# Reading a nanobody interface, one substitution at a time

The surface this nanobody covers combines a stretch of strand, carrying both hydrophobic and polar side chains, with neighbouring loops rich in aspartate. It belongs to a DUF4314 domain-containing protein from an uncultured Nitrososphaera species.

Target sequence: MTRLDKTNAGRRVELVSTDDPYTKLRPGDQGTYEFCLVQSSPMENQHAIKWDSGSSLMLLQGKDSFKFVD

Starting nanobody (VHH): QVQLQESGGGLVQAGDSLRLSCTTSGSTFRIIVMGWFRQAPGEEREFGASIYINDRTDYADSVKGRFTISRDNAKNTVYLQMNSLKAEDTAVYYCAAGKYGRTLRTGEGAYWGQGTQVTVSS

This is the structural model for those sequences.
């Protein structure tokens, strides 16, 4: 069951890595955190971020990495 | 098993507009992204547009500025408004849905509709 978690909404983030071959995002790109879609398996958690670049990429916790920078 | 039903395809002239609809039913998971792919005869299926649960959208460069994806959550329906249609837009248009909000560019792991034909005559 998916739960929407807004605890970190508004915080600034920086992309560390992604294995998505089609994104134009690069490590170091920044955005503003929106929410996590929390799953029963943490590796399935998905992070919605309003990227400064305008990218729509949602990060998958088991495959992509980011850090808070604020 | 989630089912996707496309509608709104047809035969139009270059410069015309069409609106495609895709309605979902029977999902046992939360749909995170929906989108449209298209396949012209003899070509591989290619990404057109996608919309995420946070209302962000992606477009292929070939349709950017002419196509608009939108949704109505109350109706479980996603729309593709296609303006300024060109002969090269002729294709079968497939609705796709995914449970992961990663890029829906390849369609891997996606659930698919049966497709609706769009034919643009010059």
């Amino acid at each position: 069951m998916t739960r929407l978690d807004k605890t970190n909404a508004g915080r600034r983030v920086e992309l560390v890595s992604t294995d998505d071959p089609y994104t134009k995002l690069r490590p170091g790109d920044q955005g503003t955190y929106e929410f996590c879609l929390v799953q029963s398996s943490p590796m399935e958690n998905q992070h919605a971020i309003k990227w400064d670049s305008g990218s729509s990429l949602m990060l998958l916790q088991g495959k992509d990495s980011f850090k808070f920078v604020d | 098993q989630v089912q996707l039903q496309e509608s709104g395809g047809g035969l139009v002239q270059a410069g015309d507009s069409l609106r495609l609809s895709c309605t979902t039913s029977g999902s046992t998971f939360r749909i995170i992204v929906m989108g449209w792919f298209r396949q012209a005869p003899g070509e591989e299926r290619e990404f057109g547009a996608s919309i995420y649960i946070n209302d962000r959208t992606d477009y292929a460069d070939s349709v950017k500025g002419r196509f608009t994806i939108s949704r109505d959550n109350a109706k479980n329906t996603v729309y593709l408004q296609m303006n300024s249609l060109k002969a090269e837009d002729t294709a079968v248009y497939y609705c796709a849905a995914g449970k992961y909000g990663r890029t829906l560019r390849t369609g891997e792991g996606a659930y698919w509709g049966q497709g609706t034909q769009v034919t643009v005559s010059s």

All structures and outcomes here are computed predictions, untested by experiment. Residues are numbered sequentially along each chain, without an antibody numbering scheme. Each step makes one substitution in the baseline, the best design up to that point.

## Step 1: V33L

The binder's V33, in CDR1, has no stable contact with the target. Does the binder bind better with V33L?

Prediction: Yes, better. Leucine makes no lasting contact either, and the binder's I53 loses touch with target L37, so the contacts do not explain the gain. V33L joins the baseline.

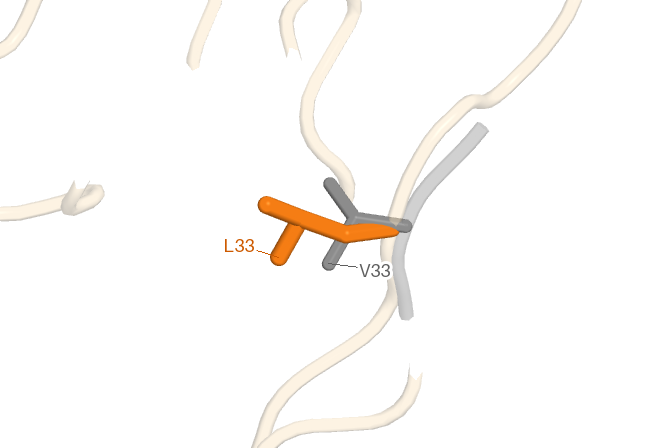
V33L, with no target residue near enough to draw; close-ups show the old side chain in gray, the new in orange and target residues in blue. Only one of the repeated predictions is pictured each time, with dashes for its possible hydrogen bonds; some don't hold up in repeat predictions, and the text doesn't count them.

## Step 2: G109Y

G109, in the binder's CDR3, also lacks a regular partner on the target. How does binding shift, if at all, with G109Y?

Prediction: It shifts downward. Tyrosine finds no partner, and binder R102 stops packing against target K63. The bulky ring may disturb the loop indirectly. Glycine stays.

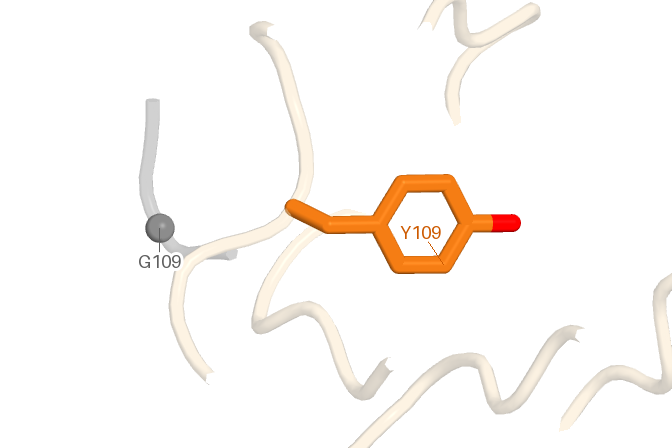
G109Y, with the old binder laid onto the new pose and no target residue in range.

## Step 3: I32V

The binder's CDR1 residue I32 rests against target L37 and M58. Does I32V hurt binding?

Prediction: No, it helps. Valine keeps L37 and gives up M58, while binder I53 regains its contact with L37. A smaller hydrophobic side chain may let the neighbouring loops settle better on this patch. I32V is carried forward.

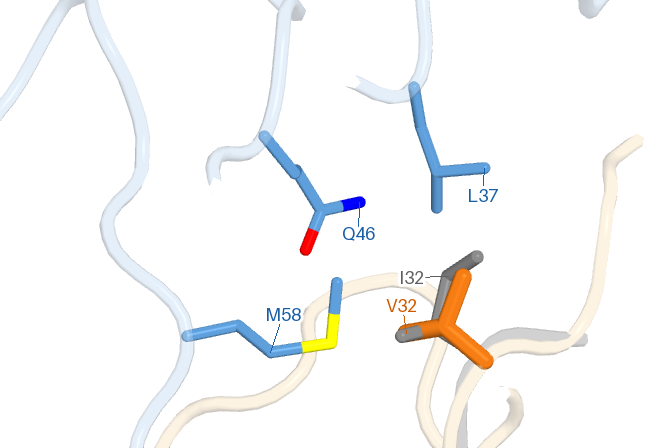
I32V beside target L37, Q46 and M58.

## Step 4: G101A

The backbone of binder G101, in CDR3, hydrogen-bonds to target Q46 and to the backbone of target M58. Does G101A leave affinity intact?

Prediction: No, affinity drops sharply. The variant has no reliably modelled complex. Backbone pairing demands a close approach, and even a methyl group may be too much here. The baseline keeps glycine.

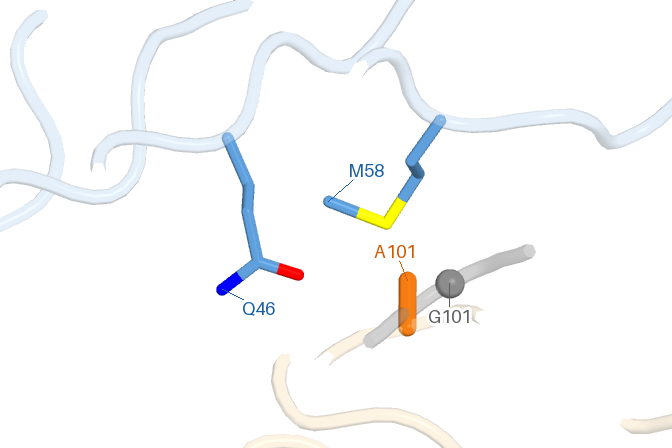
G101A with target Q46 and M58.

## Step 5: T103S

Binder T103, in CDR3, hydrogen-bonds to target D20 through backbone and side chain, and lies against target Y22. Is T103S likely to gain or lose affinity?

Prediction: It is likely to gain. Serine preserves all these contacts. Dropping the methyl may ease the fit while keeping the hydroxyl for D20, though the contacts themselves show no difference. The baseline becomes V33L/I32V/T103S.

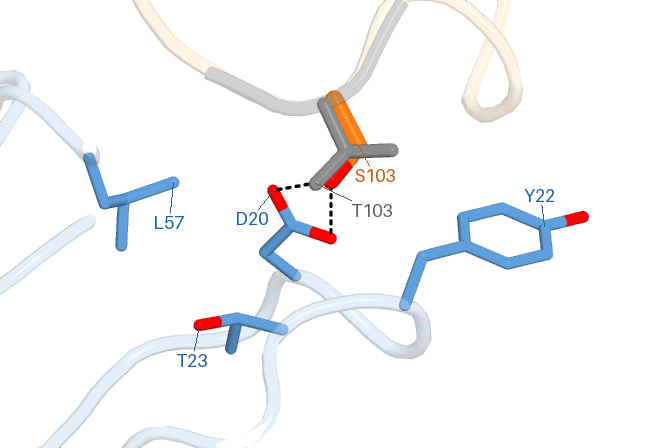
T103S among target D20, Y22, T23 and L57.

## Step 6: R56G

The binder's R56, in CDR2, forms a salt bridge with target E34 and packs against target S56 and K50, despite the lysine's like charge. Can R56G out-bind the baseline?

Prediction: No, it falls far short. Glycine only grazes K50 and S56, and binder D58 loses its hydrogen bond to target S56. New packing of binder Y52 on target L57 and binder I53 on target F35 apparently cannot replace the arginine's salt bridge and reach. R56 stays.

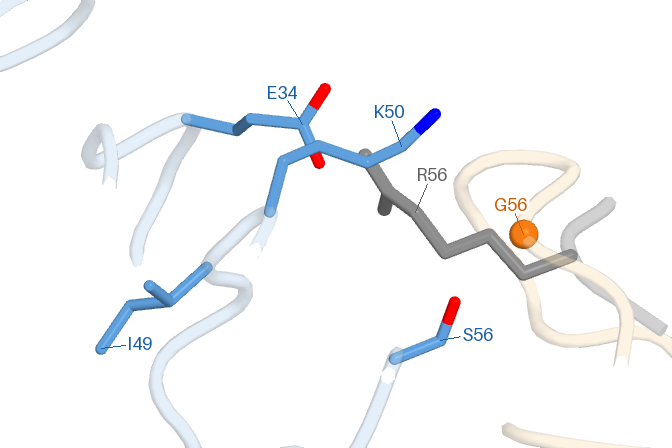
R56G near target E34, K50 and S56.

## Step 7: G101Y

Binder G101 uses its backbone to hold target Q46 and M58. Does the binder bind better with G101Y?

Prediction: No, much worse. No dependable binding arrangement emerges. As with alanine, an added side chain probably obstructs the backbone pairing, and the substitution is dropped.

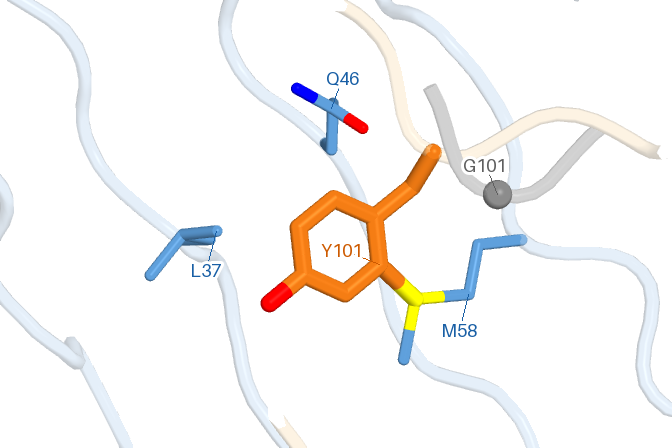
G101Y with target L37, Q46 and M58.

## Step 8: N54L

In CDR2, binder N54 hydrogen-bonds to target E34 and leans on target F35. Which way, if any, does binding move with N54L?

Prediction: It moves steeply downward. The binder's placement becomes uncertain. Leucine is similar in size but cannot donate a side-chain hydrogen bond, so it likely leaves the E34 carboxylate facing a nonpolar group. Asparagine is retained.

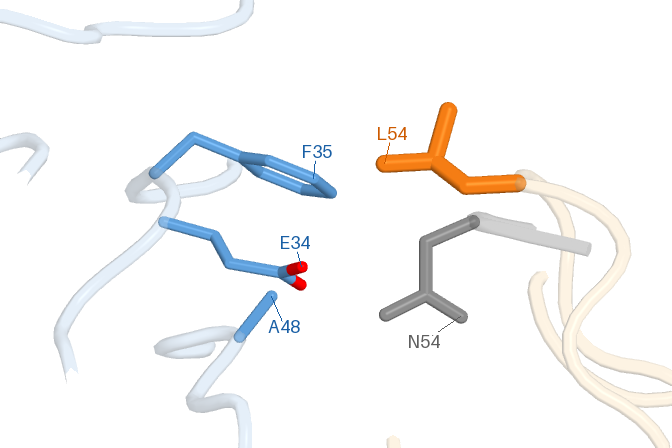
N54L laid onto the earlier pose, beside target E34, F35 and A48.

## Step 9: S103F

Binder S103 hydrogen-bonds to target D20 and touches target Y22. Does S103F hurt binding?

Prediction: Yes, it hurts badly. No convincing complex is modelled. An aromatic ring might seem a good neighbour for Y22, but phenylalanine lacks the hydroxyl and probably crowds the site. Serine stays.

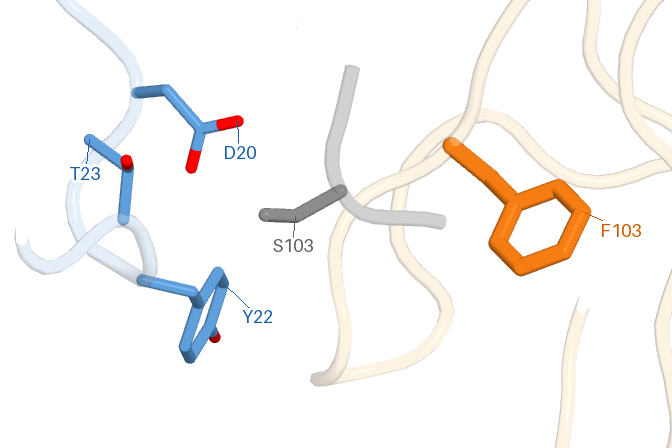
S103F laid onto the earlier pose, with target D20, Y22 and T23.

## Step 10: R56D

Binder R56 pairs with the negative target E34 while lying against the positive target K50 and against target S56. Does affinity survive the charge reversal R56D?

Prediction: No, it drops sharply. Aspartate forms a salt bridge with K50 and still touches S56, and binder V32 picks up target M58. However, the E34 bridge disappears, as does the side-chain hydrogen bond from binder S103 to target D20. Together with R56G, this suggests that reaching E34 matters more than relieving repulsion from K50. Arginine remains.

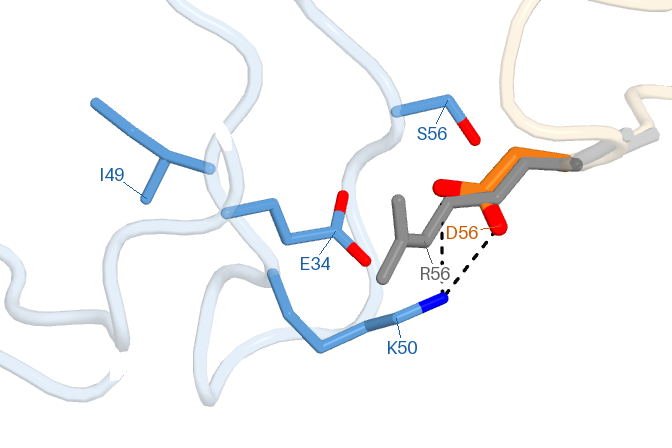
R56D near target E34, K50 and S56.

## Step 11: I53S

In the current baseline, the binder's CDR2 residue I53 sits against target M58. Should we expect I53S to gain or lose affinity?

Prediction: It is likely to lose a great deal. Serine holds no lasting contact, although binder V32 now reaches M58. A short polar side chain probably leaves this hydrophobic patch poorly covered. Isoleucine is kept.

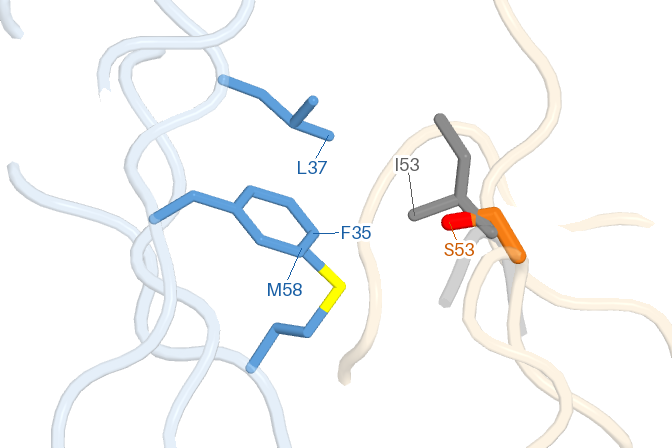
I53S facing target F35, L37 and M58.

## Step 12: S103H

The hydroxyl of binder S103 engages target D20, next to target Y22. Can S103H beat the baseline?

Prediction: No, it falls well short. The complex cannot be modelled with confidence. Histidine can donate hydrogen bonds, but its rigid ring, like phenylalanine's, seems too large for the space. The baseline is unchanged.

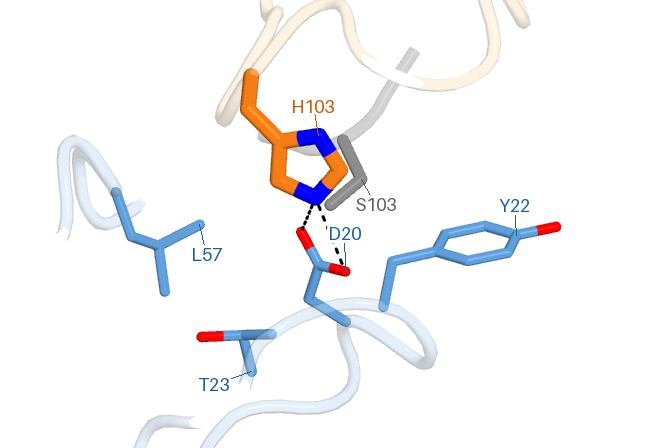
S103H among target D20, Y22, T23 and L57.

## Step 13: R102A

Binder R102, in CDR3, makes salt bridges with target D19 and D64 and lies along target L60 and K63. Is binding better with R102A?

Prediction: No, far worse. The binder finds no well-defined position on the target. Alanine removes the charge and the long packing surface at once, so either loss could be responsible. R102 stays.

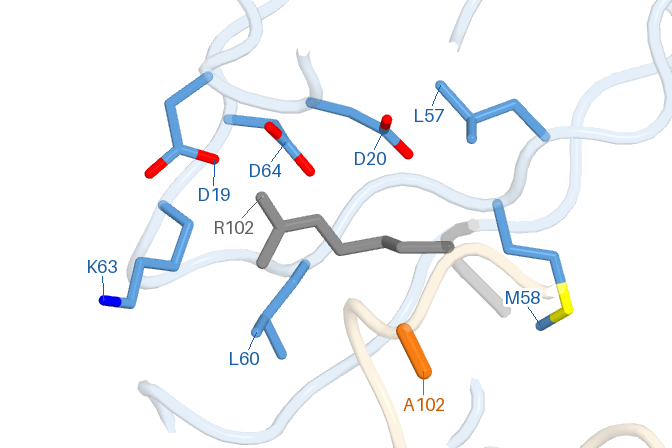
R102A laid onto the earlier pose, with target D19, L60, K63 and D64 among the residues drawn.

## Step 14: R105P

The binder's R105, further along CDR3, packs against target Y22. How does binding shift, if at all, with R105P?

Prediction: It shifts strongly downward. Proline loses Y22, and the salt bridge between binder E108 and target K63 breaks, though binder V32 gains target M58. Proline's restricted backbone may reshape the loop, adding to the cost of the lost packing. It is not adopted.

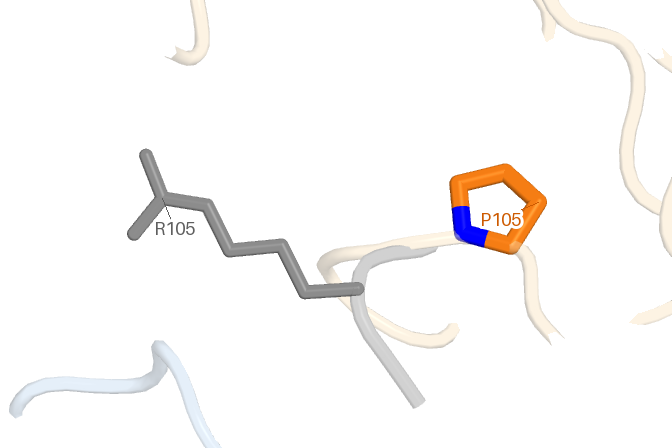
R105P, with the old binder laid onto the new pose and no target residue near enough to show.

## Step 15: T106E

Binder T106, also in CDR3, touches the same target Y22. Does T106E harm binding?

Prediction: Yes, it does. Glutamate makes no stable contact, and binder E108 again loses target K63, while binder R105 gains target P21. An extra negative charge may suit this acidic region poorly and displace the loop. Threonine stays.

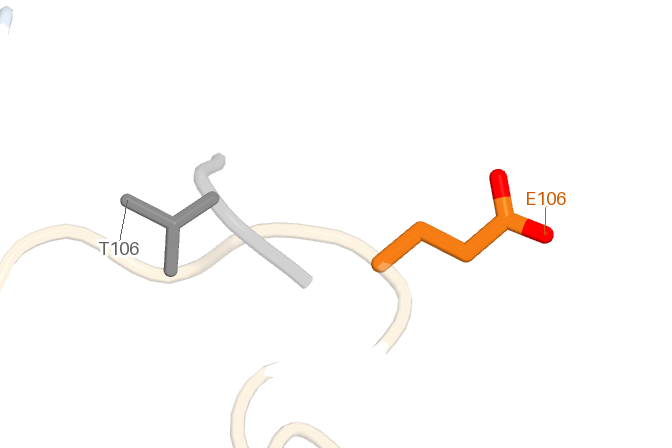
T106E, with the old binder laid onto the new pose and no target residue in range.

## Step 16: G101S

Binder G101 is hydrogen-bonded through its main chain to target Q46 and M58. Does G101S leave affinity intact?

Prediction: No, affinity falls steeply. Again there is no trustworthy complex. Nonpolar, aromatic and polar replacements all fare alike, suggesting that the site needs glycine's lack of bulk or its backbone freedom. Glycine remains.

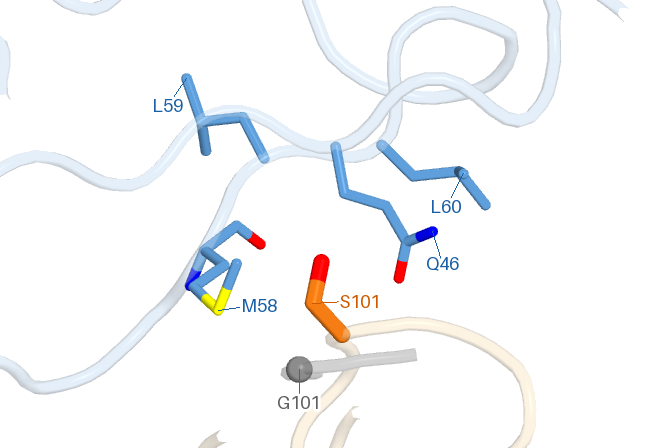
G101S with target Q46, M58, L59 and L60.

## Step 17: R102M

Binder R102 links target D19 and D64 while packing against target L60 and K63. Is R102M likely to gain or lose affinity?

Prediction: It is likely to lose heavily. The docking is left uncertain. Methionine offers a long, flexible chain without charge, yet fares like alanine, which points to the salt bridges as arginine's main contribution. R102 is kept.

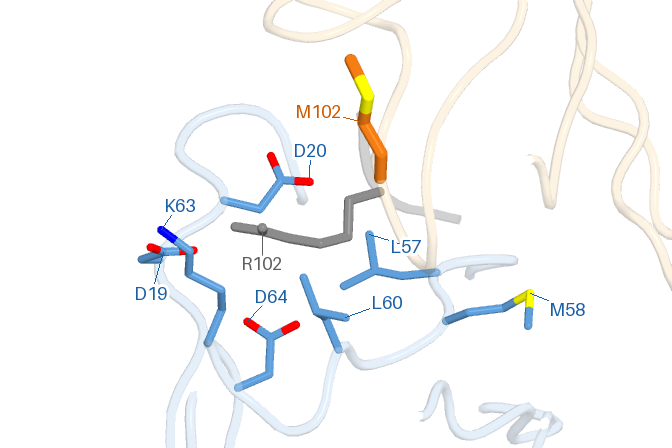
R102M laid onto the earlier pose, with target D19, L60, K63 and D64 among the residues drawn.

## Step 18: R30T

The binder's CDR1 residue R30 rests against target T2. Can R30T out-bind the baseline?

Prediction: No, it roughly ties. Threonine keeps the packing and adds a hydrogen bond to T2, while binder Y52 loses target M58. These changes may offset each other, or this position may simply matter little. The baseline retains R30.

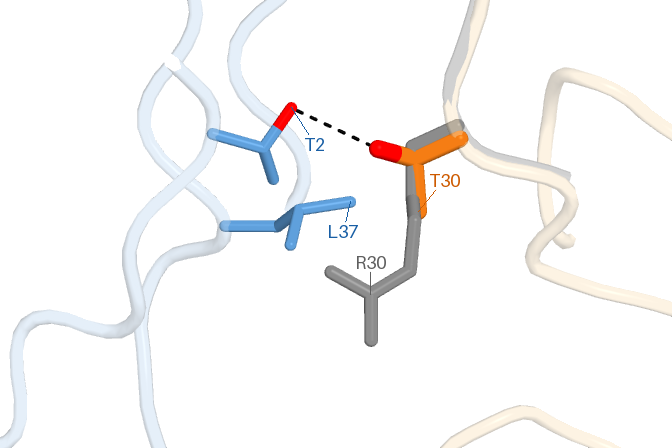
R30T with target T2 and L37.

## Step 19: S103R

Binder S103 holds target D20 by backbone and side chain, and contacts target Y22. Does the binder bind better with S103R?

Prediction: No, worse. Arginine keeps the backbone hydrogen bond and packs against target D20 and P21, but loses Y22 and the side-chain hydrogen bond, and forms no salt bridge. Its flexibility may explain why it costs less than the rings do. Serine stays.

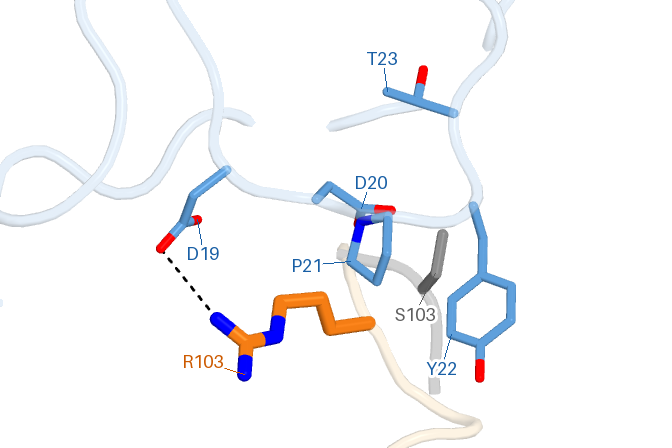
S103R beside target D19, D20, P21, Y22 and T23.

## The resulting design

The best design is V33L/I32V/T103S. It is predicted to bind far better than the starting nanobody, with moderate confidence in the modelled interface.

Final sequence: QVQLQESGGGLVQAGDSLRLSCTTSGSTFRIVLMGWFRQAPGEEREFGASIYINDRTDYADSVKGRFTISRDNAKNTVYLQMNSLKAEDTAVYYCAAGKYGRSLRTGEGAYWGQGTQVTVSS

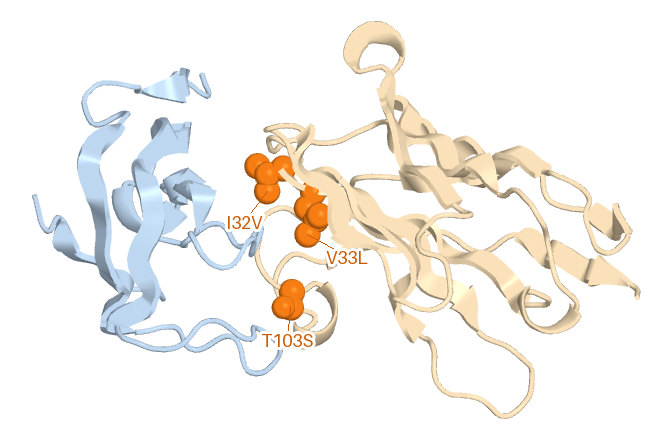
The final complex, with the target in pale blue, the binder in pale orange and the side chains that differ from the start as orange spheres.

## What this target wants from a binder

The predictions favor a CDR3 that fits closely and meets the target's acidic loops. Binder position 101 needs glycine for backbone bonding to target Q46 and M58. Position 102 favors arginine against target D19 and D64, and position 103 a small hydroxyl side chain, preferably serine, for target D20. Binder R105 and T106 cover target Y22. Binder K99 and Y100 engage target E44 and Q46, but neither is varied here.

In CDR2, the predictions favor partners for target E34: a hydrogen-bond donor at binder position 54 and a long, positive side chain at 56. The target's hydrophobic L37 and M58 suit isoleucine at binder position 53 and valine at 32. Leucine is preferred to valine at 33 without a direct contact, and position 30 accepts arginine or threonine.

The binder changes to avoid, by these predictions, are any side chain at 101, bulk at 103 or 109, loss of positive charge at 56 or 102, a nonpolar residue at 54, a small polar one at 53, proline at 105 and glutamate at 106. Every predicted gain comes from adding or removing a single carbon while preserving the side chain's chemical character.